The target was the UPF0235 protein HOE62_19090 from an Alphaproteobacteria bacterium.

Target sequence: MPTPTDTPFDLGPKGLSLQIKLTPNSRANRIDGIEVSEDGPVLKIRVTAVPEKGKANKALIKLLTKETGVAGSRFEVVSGTTSRKKRLNIADDDNALLSQLVEWSKTLSAKN

Starting nanobody (VHH), numbered sequentially along the chain: EVQLVESGGGLVQAGGSLRLSCVASGISIEFYAMAWYRQPPGNERDWVATIMRRPTVYADSVKGRFTVSRDNAKNTLYLQMNSLEPEDTATYYCWDGNTAIWGQGTLVTVSS

Predicted complex (target, then binder):
Amino acid sequence: MPTPTDTPFDLGPKGLSLQIKLTPNSRANRIDGIEVSEDGPVLKIRVTAVPEKGKANKALIKLLTKETGVAGSRFEVVSGTTSRKKRLNIADDDNALLSQLVEWSKTLSAKN
Amino acid sequence: EVQLVESGGGLVQAGGSLRLSCVASGISIEFYAMAWYRQPPGNERDWVATIMRRPTVYADSVKGRFTVSRDNAKNTLYLQMNSLEPEDTATYYCWDGNTAIWGQGTLVTVSS
């Protein structure tokens, strides 16, 4: 069942919540776009890192930092640490990130 | 220490133009998301625009009128504001996506 929002970002306890579908052990580090799943929109991401000892999670955060320009220390995997479906917290004490990340995510959809 | 210093604000008639500057020190602006926000008198801070490594994204209310750019040699972020309206009256703030710090702001007043 899709959510009423078209974005993988939502408000969370101390910032934003971000829904991810991660494909590790891939041939590229890339954000593939937004997929609508049963649990709502997710950001599809692939990384070359293997899914062991947190390596894929570290590569995920590094890629998100590179693509968004938001510091890696703001991202924390809060569920799905060993799962391909993950939820991240993005620290945002000033509530500064939602609008800009939502607009950024629309640029991924426009690639279709 | 990271510092952001905004300048270029002032009084301008409706339909006019202004260019705001944000000089950064302690970081290189080339590699991080840099954003402009504004706080109208008596209101909350609103997102205006963000320049990321690849996309530049704008709030709907300023699309086509405002342009963000950066000069990496001067470590300076710019906001070119054209076709100004009284509703654009606000204190404009620069924001750094790496450290999430704010500048002190520069006041823009658009008279009818």

All structures and binding effects described here were computed, and none was measured.

## Variant 1: W95F

In the binder's CDR3, W95 rested against target A96, L97 and Q100. For the W95F variant, the predicted strength of binding shrank sharply. No reliable binding geometry emerged. Phenylalanine may have been too small to cover the surface spanned by the indole ring.

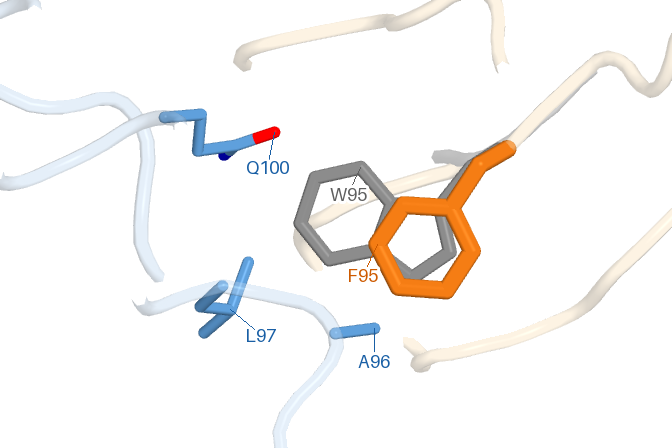
W95F beside target A96, L97 and Q100, with the old side chain gray, the new one orange and target residues blue. Here and below, any dashes link polar atoms that lie close in one sampled model; some don't hold up in repeat predictions, and the text doesn't count them.

## Variant 2: G97D

CDR3 residue G97 shared a backbone-to-backbone hydrogen bond with target A71. The prediction for G97D was that binding was far down. The complex could not be modelled with confidence. So close a backbone approach probably left little room for a side chain.

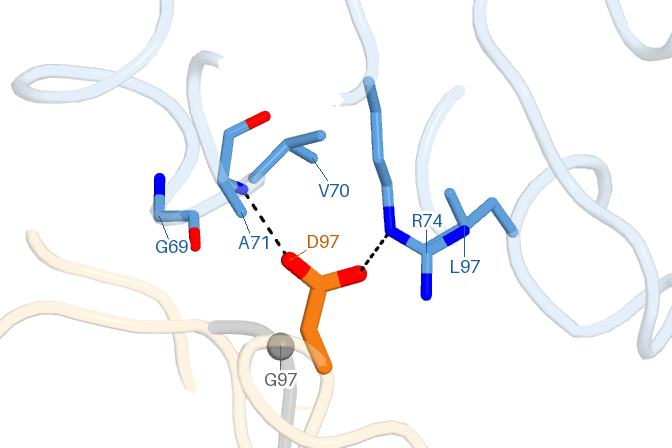
G97D with target G69, V70, A71, R74 and L97.

## Variant 3: A100V

A100, in CDR3, grazed target R74 and D94. With A100V, the binder was expected to bind less tightly. Its placement was uncertain, and alanine's faint contacts did not explain the loss.

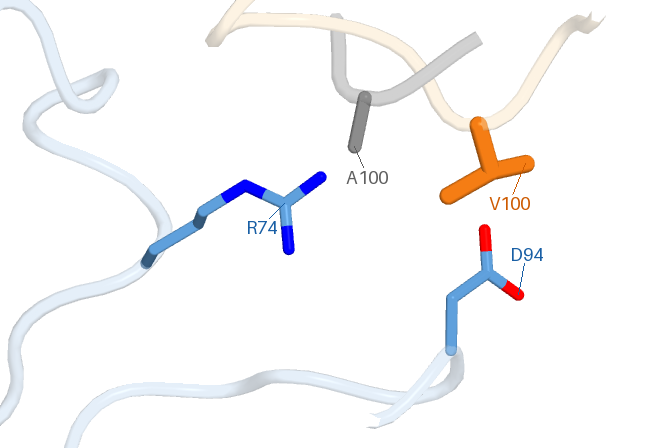
A100V near target R74 and D94.

## Variant 4: Y32R

CDR1 residue Y32 only just reached target G69. As a result of Y32R, predicted affinity decreased greatly. No dependable structure resulted, but a flexible, charged side chain may have been a poor substitute for a largely nonpolar one.

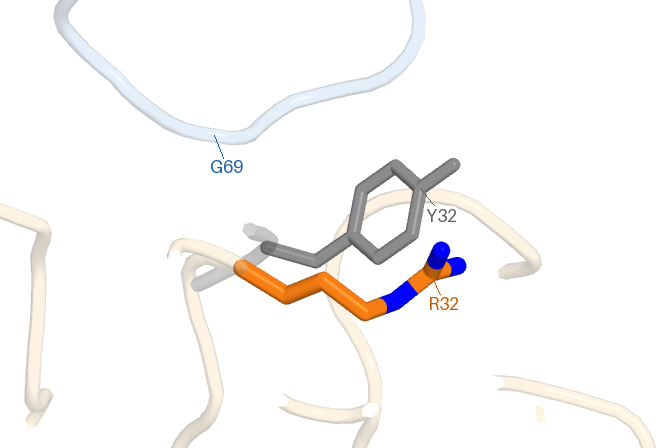
Y32R laid onto the earlier design's pose, with target G69.

## Variant 5: N98V

N98, in CDR3, made light contact with target G69, A71 and R74. For the N98V variant, computed binding strength fell steeply. The binding mode was unresolved. Valine, branched close to the backbone, may have disfavored a loop shape that asparagine allowed.

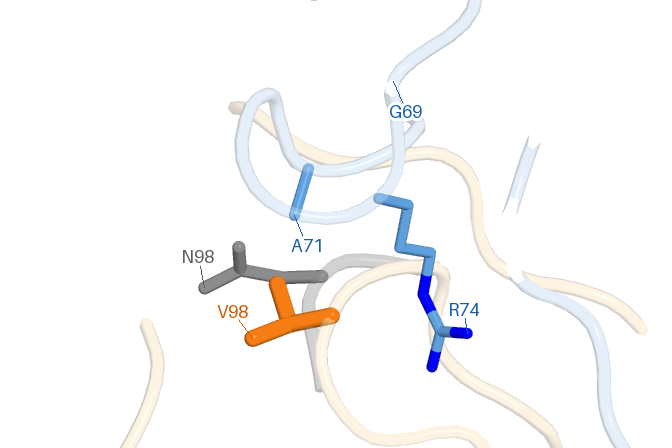
N98V with target G69, A71 and R74.

## Variant 6: A100P

Proline replaced the CDR3 alanine that skimmed target R74 and D94. The call for A100P was much weaker predicted binding. No trustworthy contacts could be assigned. Proline restricts the backbone and removes its amide hydrogen, either of which could have distorted the loop.

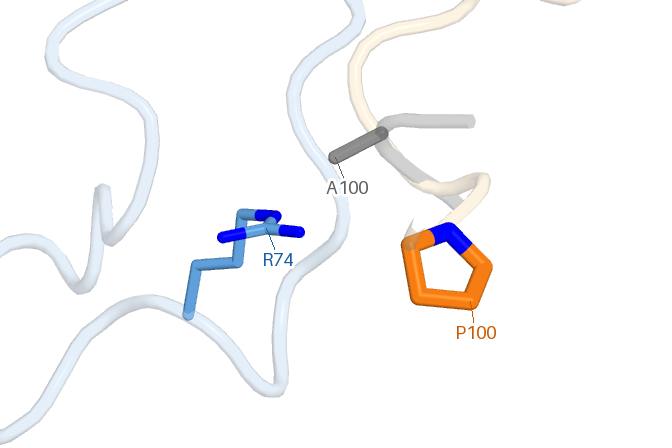
A100P superimposed on the earlier design's pose, with target R74.

## Variant 7: G97Q

Glutamine replaced the CDR3 glycine that bonded to the backbone of target A71. With G97Q, the binder was expected to hold less tightly. It had no well-defined placement. Because glutamine is neutral, crowding or lost backbone freedom seemed a likelier problem at this position than charge alone.

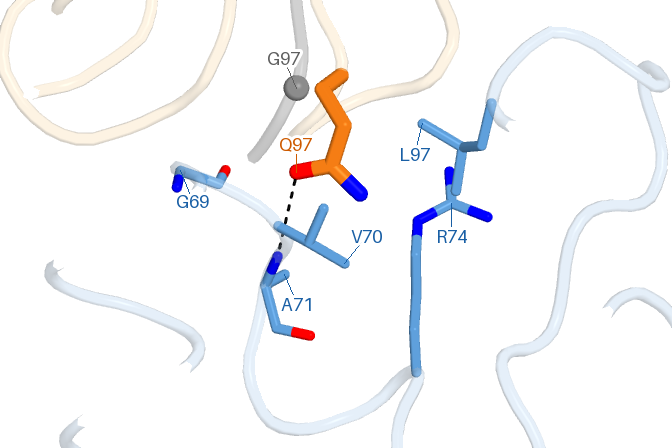
G97Q among target G69, V70, A71, R74 and L97.

## Variant 8: V57H

CDR2 residue V57 lay against target E103. As a result of V57H, modelled affinity dropped markedly. The new contacts were uncertain, although the larger, more polar ring may have fitted poorly against the target helix.

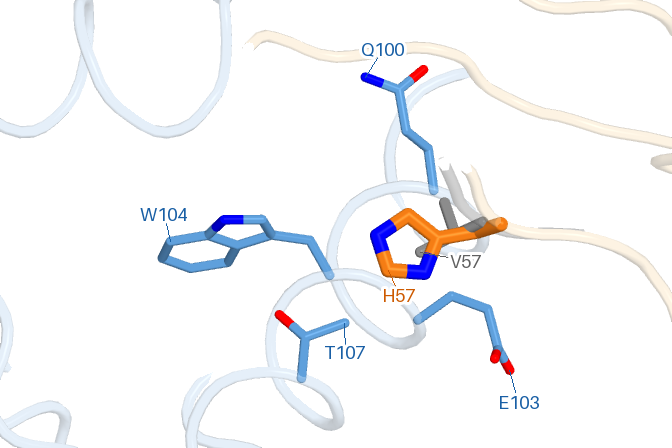
V57H with target Q100, E103, W104 and T107.

## Variant 9: A33N

A33, in CDR1, sat against target G69, and their backbones shared a hydrogen bond. For the A33N variant, predicted binding strength shrank substantially, leaving the starting design as the current lead. No credible complex was obtained. A larger side chain may have forced the two backbones apart.

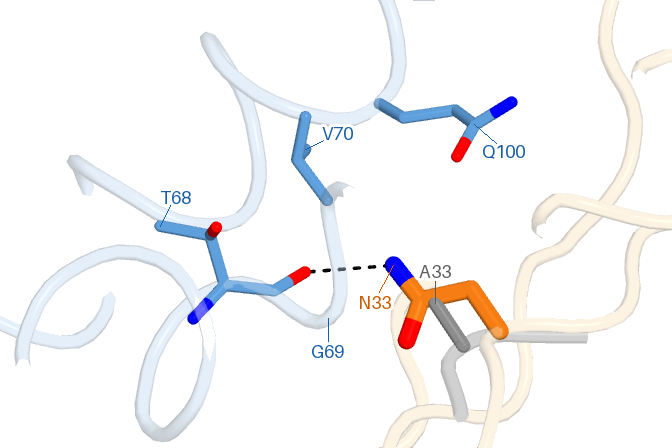
A33N with target T68, G69, V70 and Q100.

## Variant 10: R54S

CDR2 residue R54 brushed target E67. The prediction for R54S was that binding was up, and this variant became the current lead. Serine made only marginal contact with target K111, but neighboring binder P55 now settled against target W104. Removing a long side chain plausibly let the loop seat better.

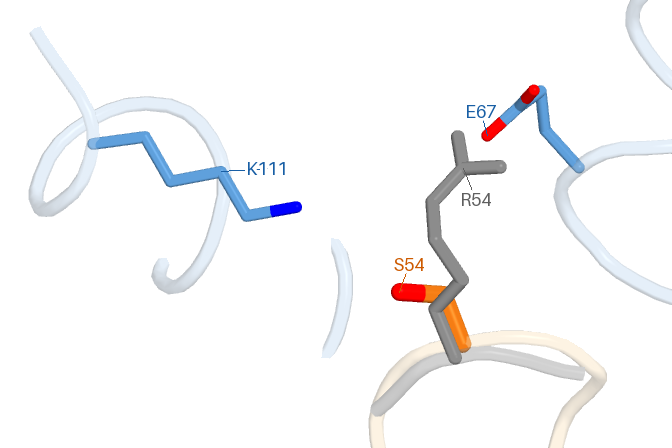
R54S with target E67 and K111.

## Variant 11: P55E

In the current lead, CDR2 residue P55 leaned on target W104. With P55E, the binder was expected to bind far less tightly. It could not be positioned reliably. A carboxylate was probably a poor partner for the nonpolar indole surface.

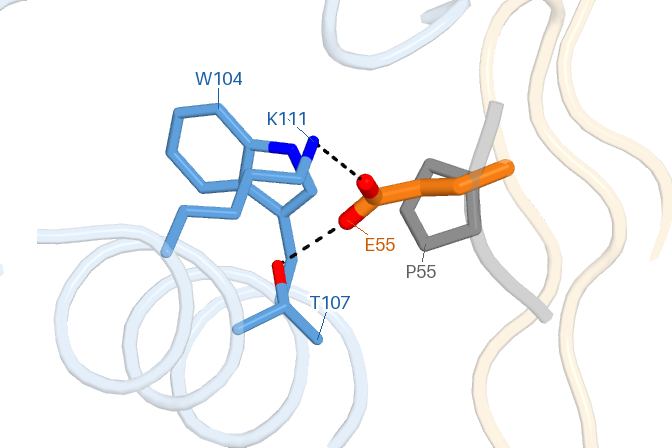
P55E near target W104, T107 and K111.

## Variant 12: P55V

Valine replaced the same CDR2 proline beside target W104. As a result of P55V, predicted affinity increased, making R54S/P55V the current lead. Valine touched target W104 and T107 only lightly, and binder R53 now lay near the like-charged target K66, so the contacts did not explain the gain. Valine may have relaxed the backbone while keeping the position nonpolar.

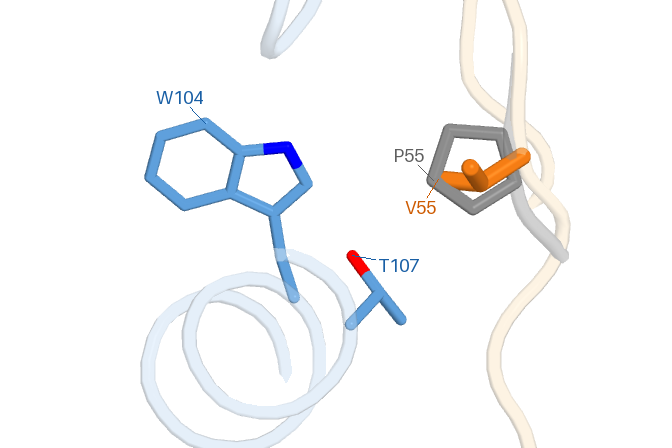
P55V near target W104 and T107.

## Variant 13: A100R

CDR3 residue A100 still barely reached target R74 and D94. For the A100R variant, computed binding strength declined. Arginine formed a salt bridge with target D93 but pressed against the positively charged target R74. Two hydrogen bonds disappeared, from binder G97 to target A71 and from binder W102 to target D94. Repulsion and displacement apparently outweighed the new ion pair.

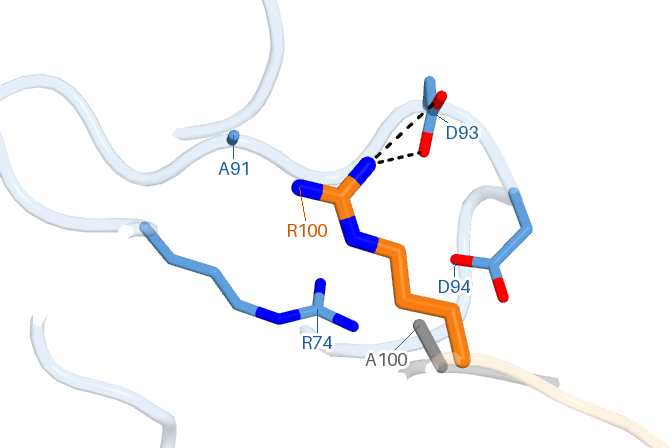
A100R with target R74, A91, D93 and D94.

## Variant 14: R53P

R53, in CDR2, lay against target K66, bringing two positive charges together. The call for R53P was stronger predicted binding, and R53P/R54S/P55V became the current lead. Proline nestled against target K66, T68 and G69. Binder S54 gained packing against target E67 and hydrogen bonds to its backbone. Relief of repulsion and a stiffer loop could both have contributed.

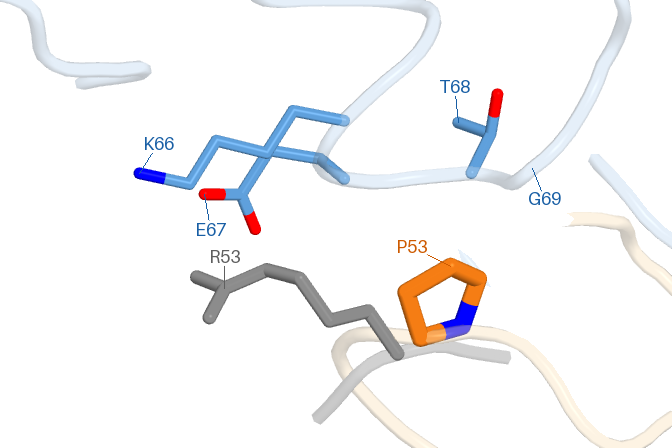
R53P with target K66, E67, T68 and G69.

## Variant 15: M52L

CDR2 residue M52 contacted target T68, Q100 and W104. With M52L, the binder was expected to attach less tightly. Leucine kept two of these partners but lost Q100. Binder P53 also left target K66, and binder S54 lost its hydrogen bonds to target E67. The shorter, branched side chain probably shifted the adjoining loop.

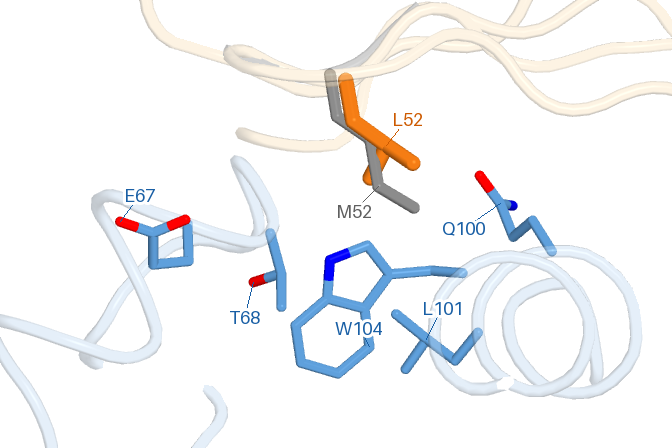
M52L with target E67, T68, Q100, L101 and W104.

## Variant 16: G97H

G97, in CDR3, had kept its backbone bond to target A71. As a result of G97H, modelled affinity decreased sharply. Histidine contacted target V70, R74 and L97, and its backbone bonded to R74 instead of A71. Binder W95 lost its packing against target Q100, as did binder W102 against target A96. The added bulk seemed to dislodge both tryptophans, consistent with the losses for aspartate and glutamine.

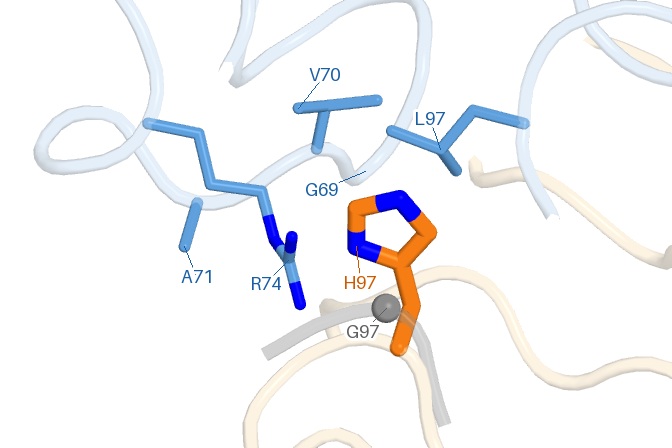
G97H among target G69, V70, A71, R74 and L97.

## Variant 17: Y32L

In the current lead, CDR1 residue Y32 grazed target G69 and A71. For the Y32L variant, the predicted strength of binding persisted at about the same level, and the mutation was not kept. Leucine retained a faint contact with G69, and the result suggested that an aromatic ring was dispensable.

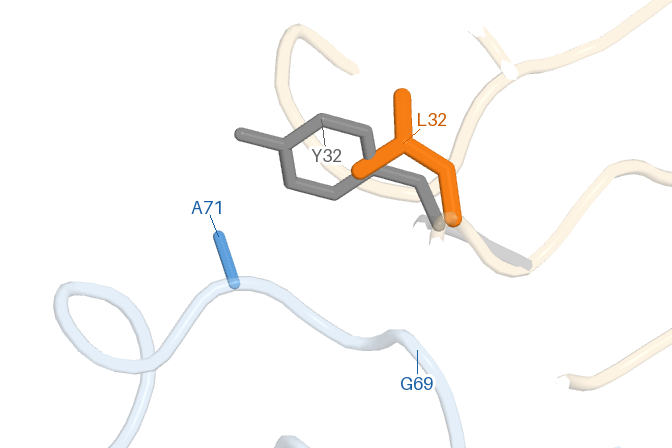
Y32L near target G69 and A71.

## Variant 18: Y32F

Y32F removed the hydroxyl from the same CDR1 tyrosine near target G69 and A71. The prediction was that binding was essentially flat, and the current lead stood. Phenylalanine only brushed G69. Taken with leucine and arginine, this implied that the position tolerated nonpolar replacements much better than a positively charged one.

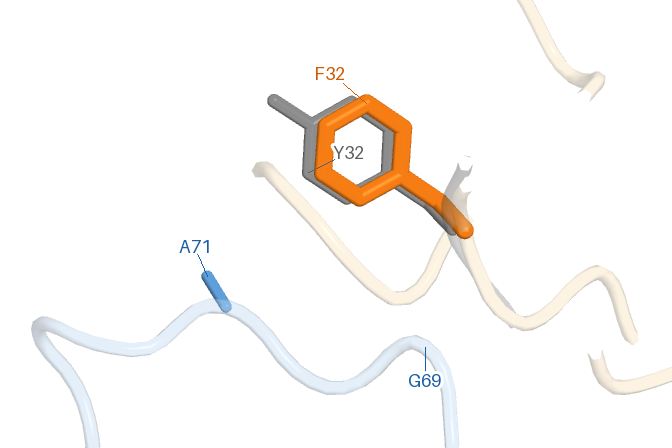
Y32F near target G69 and A71.

## Variant 19: Y58I

CDR2 residue Y58 had a glancing contact with target E103. With Y58I, the binder was expected to bind about as tightly, and the mutation was not carried forward. Isoleucine touched E103 just as lightly, suggesting a peripheral role.

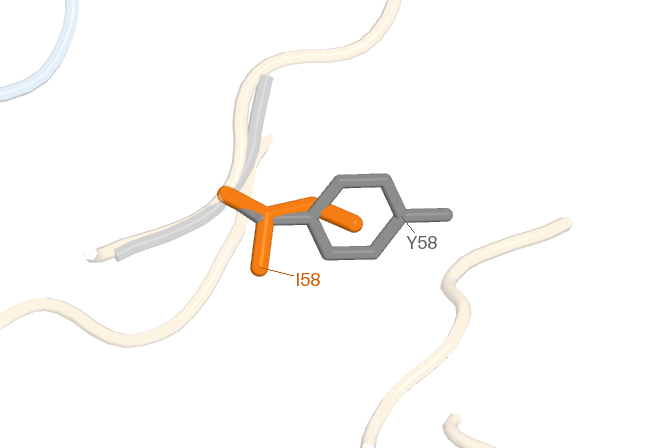
Y58I, with no target residue close enough to be drawn.

## Final design and target preferences

The best design was R53P/R54S/P55V, which was predicted to bind far more strongly than the start and had a confidently modelled interface.

Final sequence: EVQLVESGGGLVQAGGSLRLSCVASGISIEFYAMAWYRQPPGNERDWVATIMPSVTVYADSVKGRFTVSRDNAKNTLYLQMNSLEPEDTATYYCWDGNTAIWGQGTLVTVSS

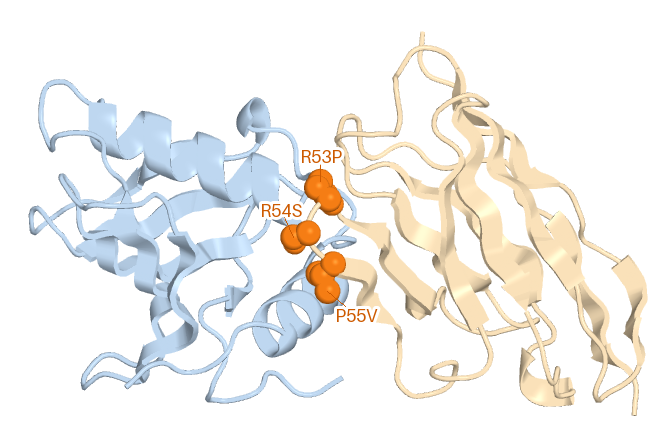
The final complex, with the target pale blue, the binder pale orange and the R53P/R54S/P55V side chains as orange spheres.

The predictions favored a binder that closely followed the target backbone from E67 to A71, hydrogen bonding to it through binder S54, A33 and G97. Large aromatic residues covered the adjacent surface: binder W95 lay on target A96, L97 and Q100, binder W47 on target S99, Q100 and E103, and binder Y37 and W102 on target A96. Binder Y37 and T50 also hydrogen bonded to target Q100. Of these aromatics, only W95 was mutated, and tryptophan was strongly preferred to phenylalanine.

In CDR2, the predictions favored flexible methionine at 52 and compact, uncharged residues after it: proline at 53, serine at 54 and valine at 55 and 57. Binder positions 32 and 58 accepted the nonpolar replacements tried, without benefit. The predictions argued against enlarging binder A33, G97 or A100, placing valine at 98, or putting arginine at 32 or glutamate at 55. They also disfavored positive charge beside target K66 or R74, and new contacts gained at the expense of existing backbone bonds and tryptophan packing.